# A minibinder against a NusG-like N-terminal domain protein

The target is a NusG-like N-terminal domain-containing protein from a Gemmatimonadaceae bacterium, and the sequence used may be one domain of it.

Target sequence: MHHADMPPFGDATWQLVYTKARAERWVELNLRRQNFLTLLPLVRGRAGFTPLFPRYVFVGIASDLSARPIAGTRGVQYIVHFGSQPARVPLEVVLDVNARMDAHGVVQLERADPEDPLFAKRARERTRALLLFAQAGFRVKSA

Starting binder, 70 residues: SEAEEEVDIFQRIIAKYVRRYRRAVRSGASSEEARSLLRFVLRLIAHAFRRHPGHLGRHLRFLARLFRRA

Predicted complex (target, then binder):
């Protein structure tokens, strides 16, 4: 028996939402209720599971949906921008993160390449790498 | 410095995707997959140059090293 397919990740534009403190799961749920795709990768910390990228939620916006409601969604502080344009996470990065998430959304950092800054042990380094990818995913209208 | 840390991050990222590209070519992956990876690598390189233009020499030495042995 086949369930109805979710929109493919490749048909969506991927952005980053910066959330209020500890609101990442709440934001993910609220965005999903509005039919947006989301990723919230987790990592095991000393006090349980924490976001791989603290304060950030990936949001996938299918080509037939408006992004307008995202900024007003409860728990969202802002949509990440570089200049006047929303940051765009390259699909390659989204797929890479998703492939490392287990059924509960947990990423095992010890299984990642220690040279890969996106999965570095320190959250600050992981987050810096993510934001540099989001800049690289940019929509400079020359490419 | 912060700029130097970011250049290091870019170099590790670029090397990661160059390694994936080379693996795809070596293993006989589809030409579409290989082209997608190469296109992504070129975008990352362009972004690194735009982000840190004052480190041009460092970027060029890294790329020369990375691609000379391909």
């Amino acid at each position: 028996m086949h369930h109805a397919d979710m929109p493919p990740f490749g048909d969506a534009t991927w952005q980053l939402v910066y959330t209020k403190a500890r609101a990442e799961r709440w934001v993910e749920l609220n965005l999903r209720r509005q039919n947006f795709l989301t990723l919230l990768p987790l990592v095991r910390g000393r006090a349980g599971f924490t976001p791989l990228f603290p304060r950030y939620v990936f949001v996938g916006i299918a080509s037939d949906l408006s992004a307008r409601p995202i900024a007003g969604t409860r728990g969202v502080q802002y949509i990440v921008h570089f200049g006047s344009q929303p940051a765009r996470v390259p699909l390659e990065v989204v797929l890479d993160v998703n492939a490392r998430m287990d059924a509960h959304g947990v990423v095992q950092l010890e299984r990642a390449d220690p040279e890969d800054p996106l999965f570095a042990k320190r959250a600050r380094e992981r987050t810096r790498a993510l934001l540099l990818f989001a800049q690289a995913g940019f929509r400079v209208k020359s490419a | 410095s912060e700029a130097e840390e970011e250049v290091d991050i870019f170099q590790r990222i670029i090397a990661k995707y160059v390694r994936r590209y080379r693996r795809a070519v070596r293993s006989g992956a589809s030409s579409e997959e290989a082209r997608s990876l190469l296109r992504f690598v070129l975008r990352l390189i362009a972004h690194a140059f735009r982000r840190h233009p004052g480190h041009l020499g460092r970027h060029l030495r890294f790329l020369a090293r990375l691609f000379r042995r391909a």

The site on the target includes a helical stretch carrying E92 and D96, an acidic loop from D113 to P117, and a helical face carrying R128, L132, F133, Q135 and A136. The binder meets it with two helices. Residues numbered above 70 below belong to the target, and the rest to the binder.

Structures and binding outcomes alike are predictions from a modeled interface, not measurements. Each mutant is built on and compared with the current lead, the best design so far.

## The L132 face and its surroundings

Should the binder carry E to D at position 6 and H to S at position 47, its predicted affinity holds about steady. On helix 1, D6 loses contact with target L132 but forms a salt bridge with R128. On helix 2, S47 still touches A136 but lacks histidine's Q135 contact and hydrogen bonds to the target backbone. Those bonds may be dispensable, or offset by the new bridge. The starting design remains the current lead.

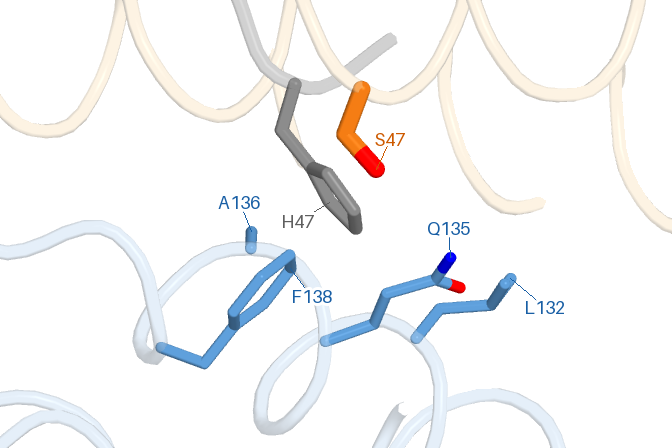
H to S at position 47 near target L132, Q135 and A136, with the old side chain gray, the new one orange and target residues blue. The close-ups each come from a single predicted structure, whose polar contacts are dashed; the text follows the consensus of the predictions, so the two can differ.

Changing I to M at position 13 and R to Q at position 43 raises predicted affinity. M13, on helix 1, keeps target F133 but leaves P117. On helix 2, Q43 rests against R139, whereas arginine only grazed A136 and F138, and binder S36 gains a hydrogen bond to E92. A flexible hydrophobic side chain or less positive charge near R139 could be responsible. Both changes carry forward.

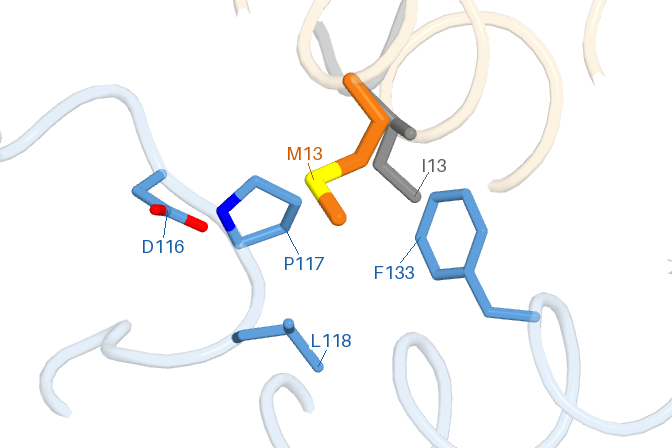
I to M at position 13, with target D116, P117, L118 and F133.

Introducing R to Y at position 39 and L to D at position 44 sharply decreases predicted affinity. On helix 2, position 39 loses its marginal contact with target R139, while D44 lies against F133 as leucine did. Pressing a carboxylate against an aromatic ring, away from water, is the likelier cost. Neither change is kept.

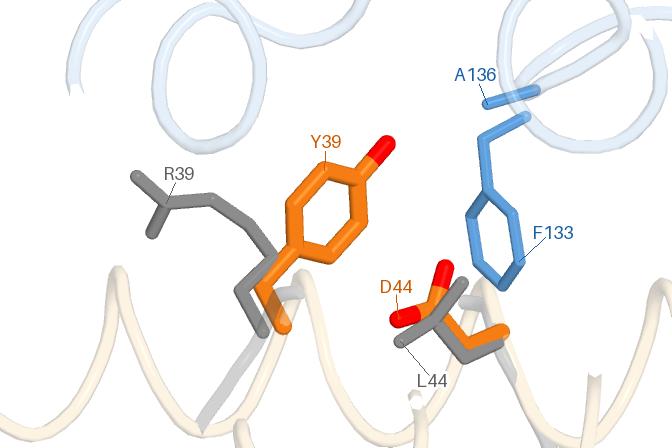
L to D at position 44 and R to Y at position 39, with target F133 and A136.

The mutant with F to Y at position 10 and K to L at position 16 is expected to bind about as well as the current lead, which stays. Y10 preserves the contact with target L132. L16 still touches D116 but gives up salt bridges to D96 and D116, and binder Y17 loses a hydrogen bond to D96. Removing lysine's charge from beside target R100 may compensate.

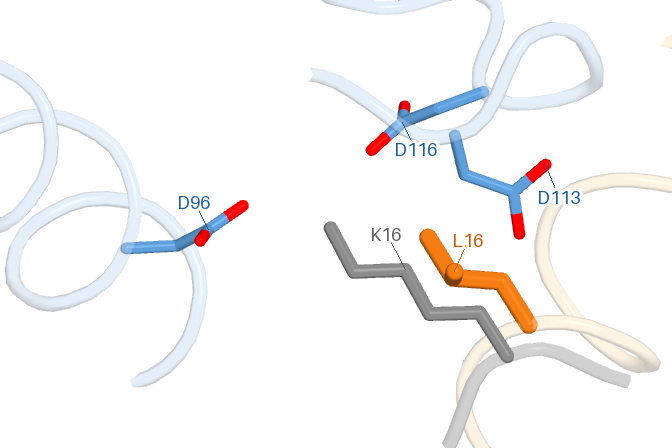
K to L at position 16, with target D96, D113 and D116.

## The E92 patch and the helix from R128 to Q135

What F to Y at position 40 and R to M at position 51 produce is weaker predicted binding. Y40 adds target F133 to the existing P90 and E92 contacts, and position 51, further along helix 2, shifts from L132 to Q135. These contacts do not clearly explain the decline, and the pair is dropped.

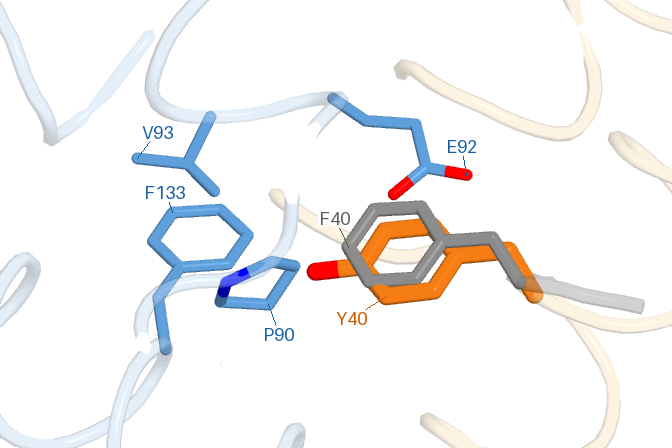
F to Y at position 40, with target P90, E92, V93 and F133.

With F to L at position 10 and R to T at position 51, predicted affinity holds roughly steady. L10 keeps target L132, and although T51 loses that contact, binder M13 gains it. Position 10 therefore seems not to need an aromatic ring. The current lead is unchanged.

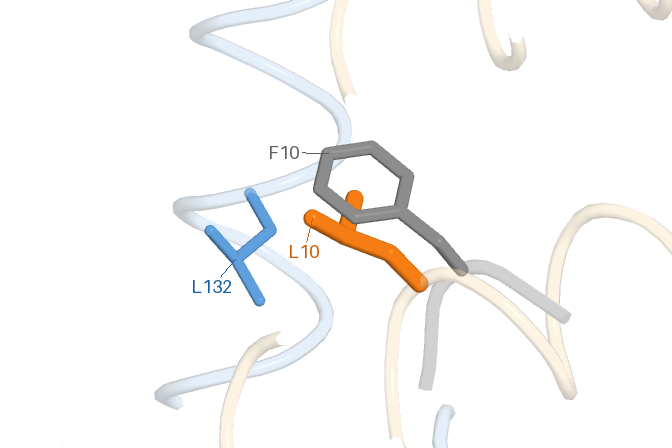
F to L at position 10, with target L132.

Changing E to Y at position 6 and R to S at position 51 greatly lowers predicted affinity. Y6 keeps target L132 but loses R128, as do binder E2 and I9, and S51 has no stable partner. Since the similarly short T51 is tolerated in the previous mutant, disruption around R128 is the more plausible cause. Both changes are discarded.

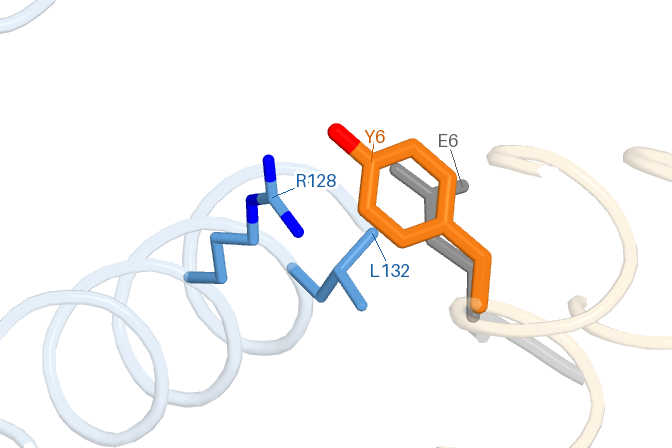
E to Y at position 6, with target R128 and L132.

Introducing F to H at position 40 and Q to L at position 43 decreases modeled affinity. Like tyrosine, H40 retains target P90 and E92 and adds F133, while L43 trades R139 for a glancing contact with V140. A polar ring may suit position 40 poorly, though neither ring is tested alone. The current lead stands.

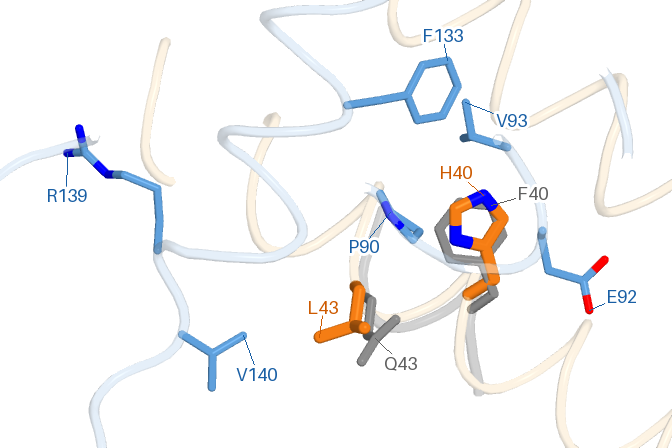
F to H at position 40 and Q to L at position 43, with target P90, E92, F133, R139 and V140.

The mutant with S to R at position 36 and F to V at position 40 is predicted to be better able to bind. On helix 2, R36 lies along target E92 and replaces serine's hydrogen bond with a salt bridge. V40 releases P90 but keeps E92, binder L37 now reaches E92, and M13 gains A129 and L132. Charge pairing and reduced bulk may together let the helices settle closer. This mutant becomes the current lead.

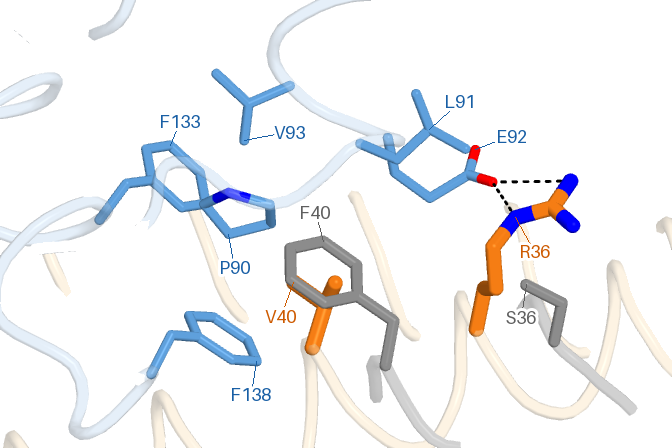
F to V at position 40 and S to R at position 36, with target P90, E92 and F133.

## The acidic loop and the flanking helices

What R to D at position 12 and K to H at position 16 produce is far weaker predicted binding. In the current lead, these helix 1 residues form salt bridges to target E125 (from R12) and to D96 and D116 (from K16). The mutant cannot be placed reliably on the target, so its contacts are unknown, but repulsion between D12 and this acidic surface is plausible. Neither change is kept.

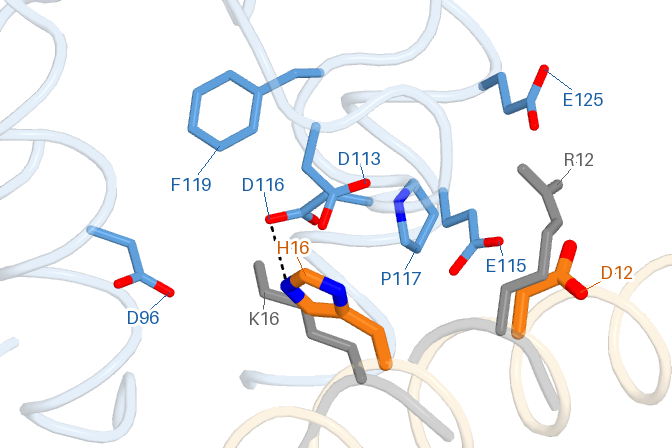
K to H at position 16 and R to D at position 12, with target D96, E115, D116 and E125.

Should the binder carry R to H at both positions 19 and 36, its predicted affinity falls. H19, on helix 1, loses the salt bridge to target D113, and H36 holds E92 by a hydrogen bond in place of a bridge. Shorter and mostly neutral, histidine probably pairs less well with these acids. Both arginines stay.

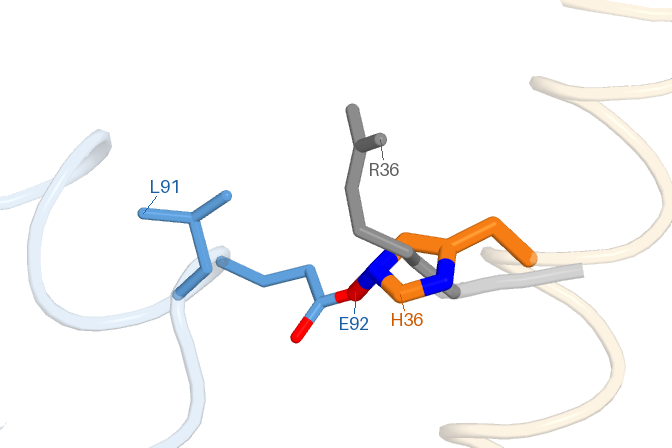
R to H at position 36, with target L91 and E92.

Changing F to V at position 10 and R to K at position 12 lowers computed affinity steeply. V10 scarcely reaches target L132, and binder H47 and R51 also lose interactions with it. K12 bridges to E115 but lacks arginine's E125 bridge and hydrogen bond to the E115 backbone. Hydrophobicity and charge are conserved, so reach and shape probably matter at one or both positions. The pair is dropped.

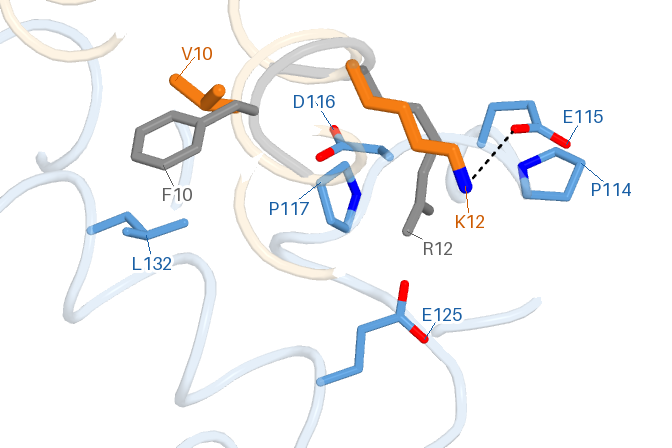
R to K at position 12 and F to V at position 10, with target E115, P117, E125 and L132.

Introducing K to L at position 16 and H to S at position 47 increases predicted affinity. L16 touches target D116 without lysine's salt bridges, and S47 keeps only A136, giving up L132 and Q135. Binder R51 now meets Q135 and hydrogen-bonds to it, perhaps using room left by histidine. Each change appears earlier in a neutral pair, so the benefit seems to depend on context. Both enter the current lead.

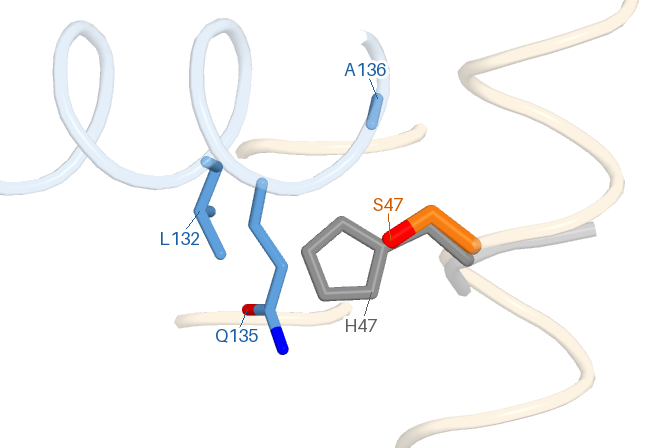
H to S at position 47, with target L132, Q135 and A136.

The mutant with L to M at position 16 and S to K at position 47 is expected to be much less able to bind. M16 adds target D113 and K47 adds F82 and Q135, but binder R51 no longer rests against Q135. Lysine may crowd R51 or bring charge into a poorly hydrated spot. The current lead stands.

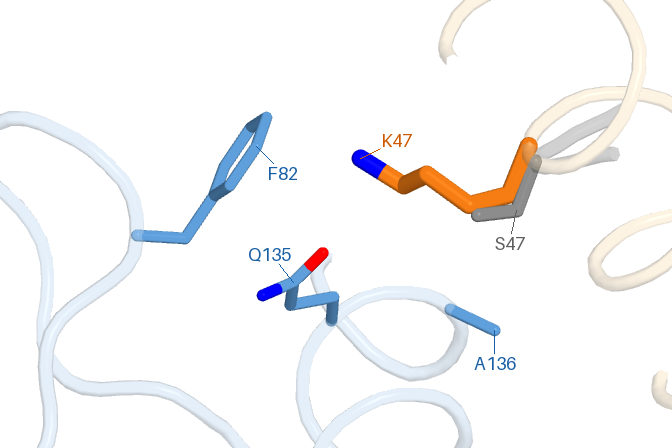
S to K at position 47, with target F82, Q135 and A136.

## The hydrophobic center and its charged rim

What F to L at position 10 and E to R at position 33 produce is essentially unaltered predicted binding. Leucine again maintains the contact with target L132. On helix 2, R33 bridges to E92 where glutamate had no stable partner, perhaps adding little because R36 already pairs with that acid. Neither change is adopted.

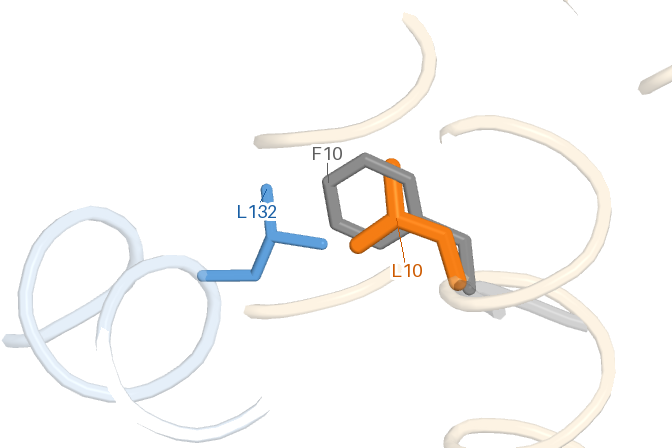
F to L at position 10, beside target L132.

With M to I at position 13 and Q to W at position 43, predicted affinity falls sharply. In the current lead, M13 touches target P117, A129, L132 and F133, and Q43 touches A136, but the mutant has no reliable modeled position. Isoleucine fits in the starting design, which casts more suspicion on the bulky tryptophan without isolating it. Both are discarded.

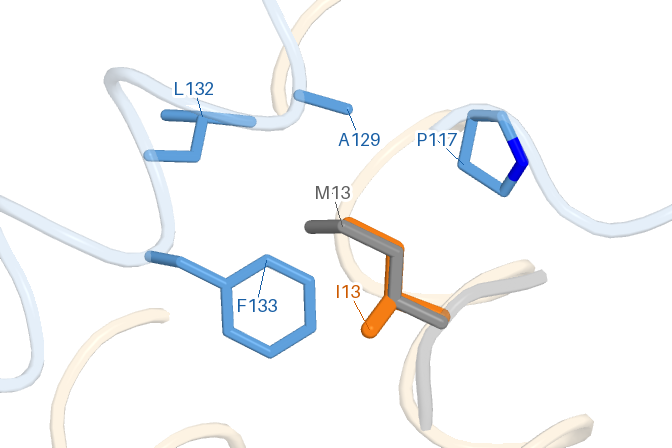
M to I at position 13, with target P117, A129, L132 and F133.

Changing V to A at position 40 and R to K at position 50 lowers predicted affinity. Binder A40 and L37 both lose contact with target E92, while position 50 on the same helix gives up only a faint contact with Q135. Alanine is probably too small to fill the space, and the pair is not kept.

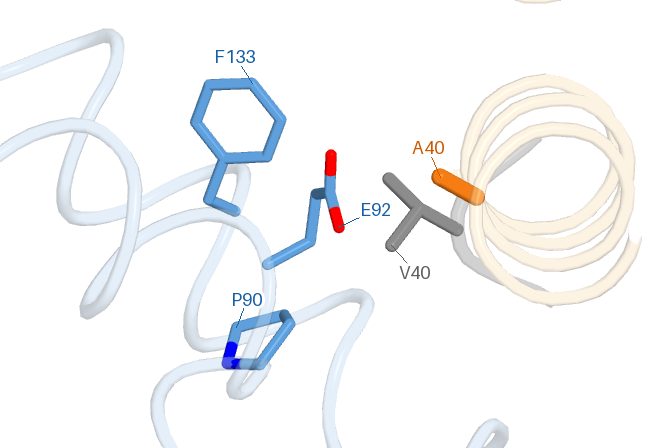
V to A at position 40, with target P90, E92 and F133.

Introducing E to Q at position 6 and R to L at position 36 greatly decreases predicted affinity. Q6 only brushes target R128 and L132, and L36 touches E92 without pairing with its charge. Each change removes a salt bridge, which likely explains the loss, though their shares are unknown. The current lead stays.

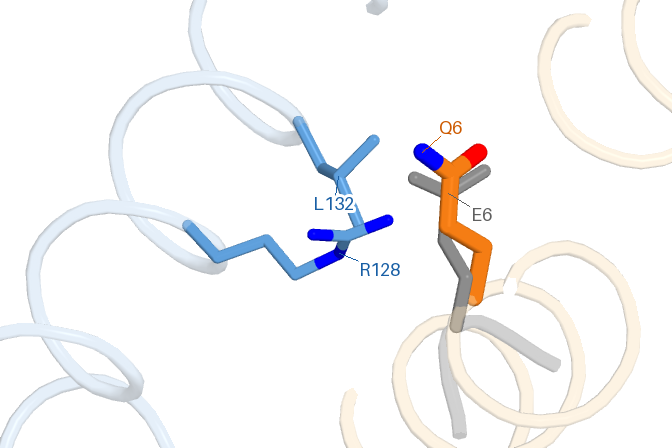
E to Q at position 6, with target R128 and L132.

## The whole interface

The best design carries I to M at position 13, K to L at 16, S to R at 36, F to V at 40, R to Q at 43 and H to S at 47. It is predicted to bind far better than the start, and its interface is modeled with confidence.

Final sequence: SEAEEEVDIFQRMIALYVRRYRRAVRSGASSEEARRLLRVVLQLIASAFRRHPGHLGRHLRFLARLFRRA

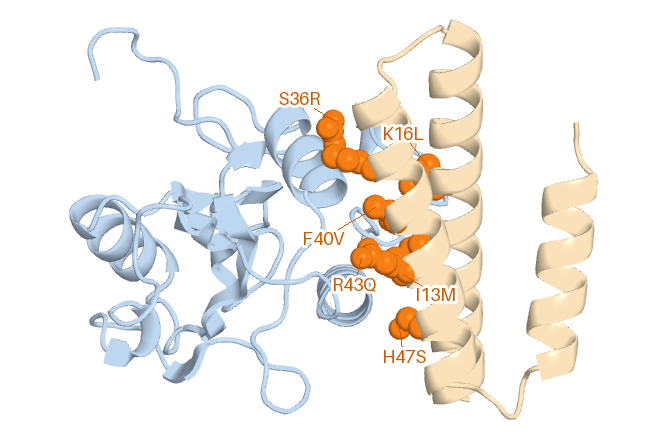
The final complex, with the target pale blue, the binder pale orange and side chains that differ from the start as orange spheres.

The predictions favor a hydrophobic center in which binder I9, F10, M13, Y17 and L44 cover target P117, A129, L132 and F133, with leucine or tyrosine also tolerated at position 10. Around it they favor complementary charges: an acid at position 6 for target R128, and arginines at 12, 19 and 36 for E125, D113 and E92. They also favor valine at 40, glutamine at 43, and leucine at 16 together with a small serine at 47.

Because the changes come in pairs, individual penalties remain inferences. The predictions argue against acids at positions 12 or 44, loss of the charges at 6 and 36, shortening 10 and 12 together, alanine or a polar ring at 40, tryptophan at 43 and lysine at 47.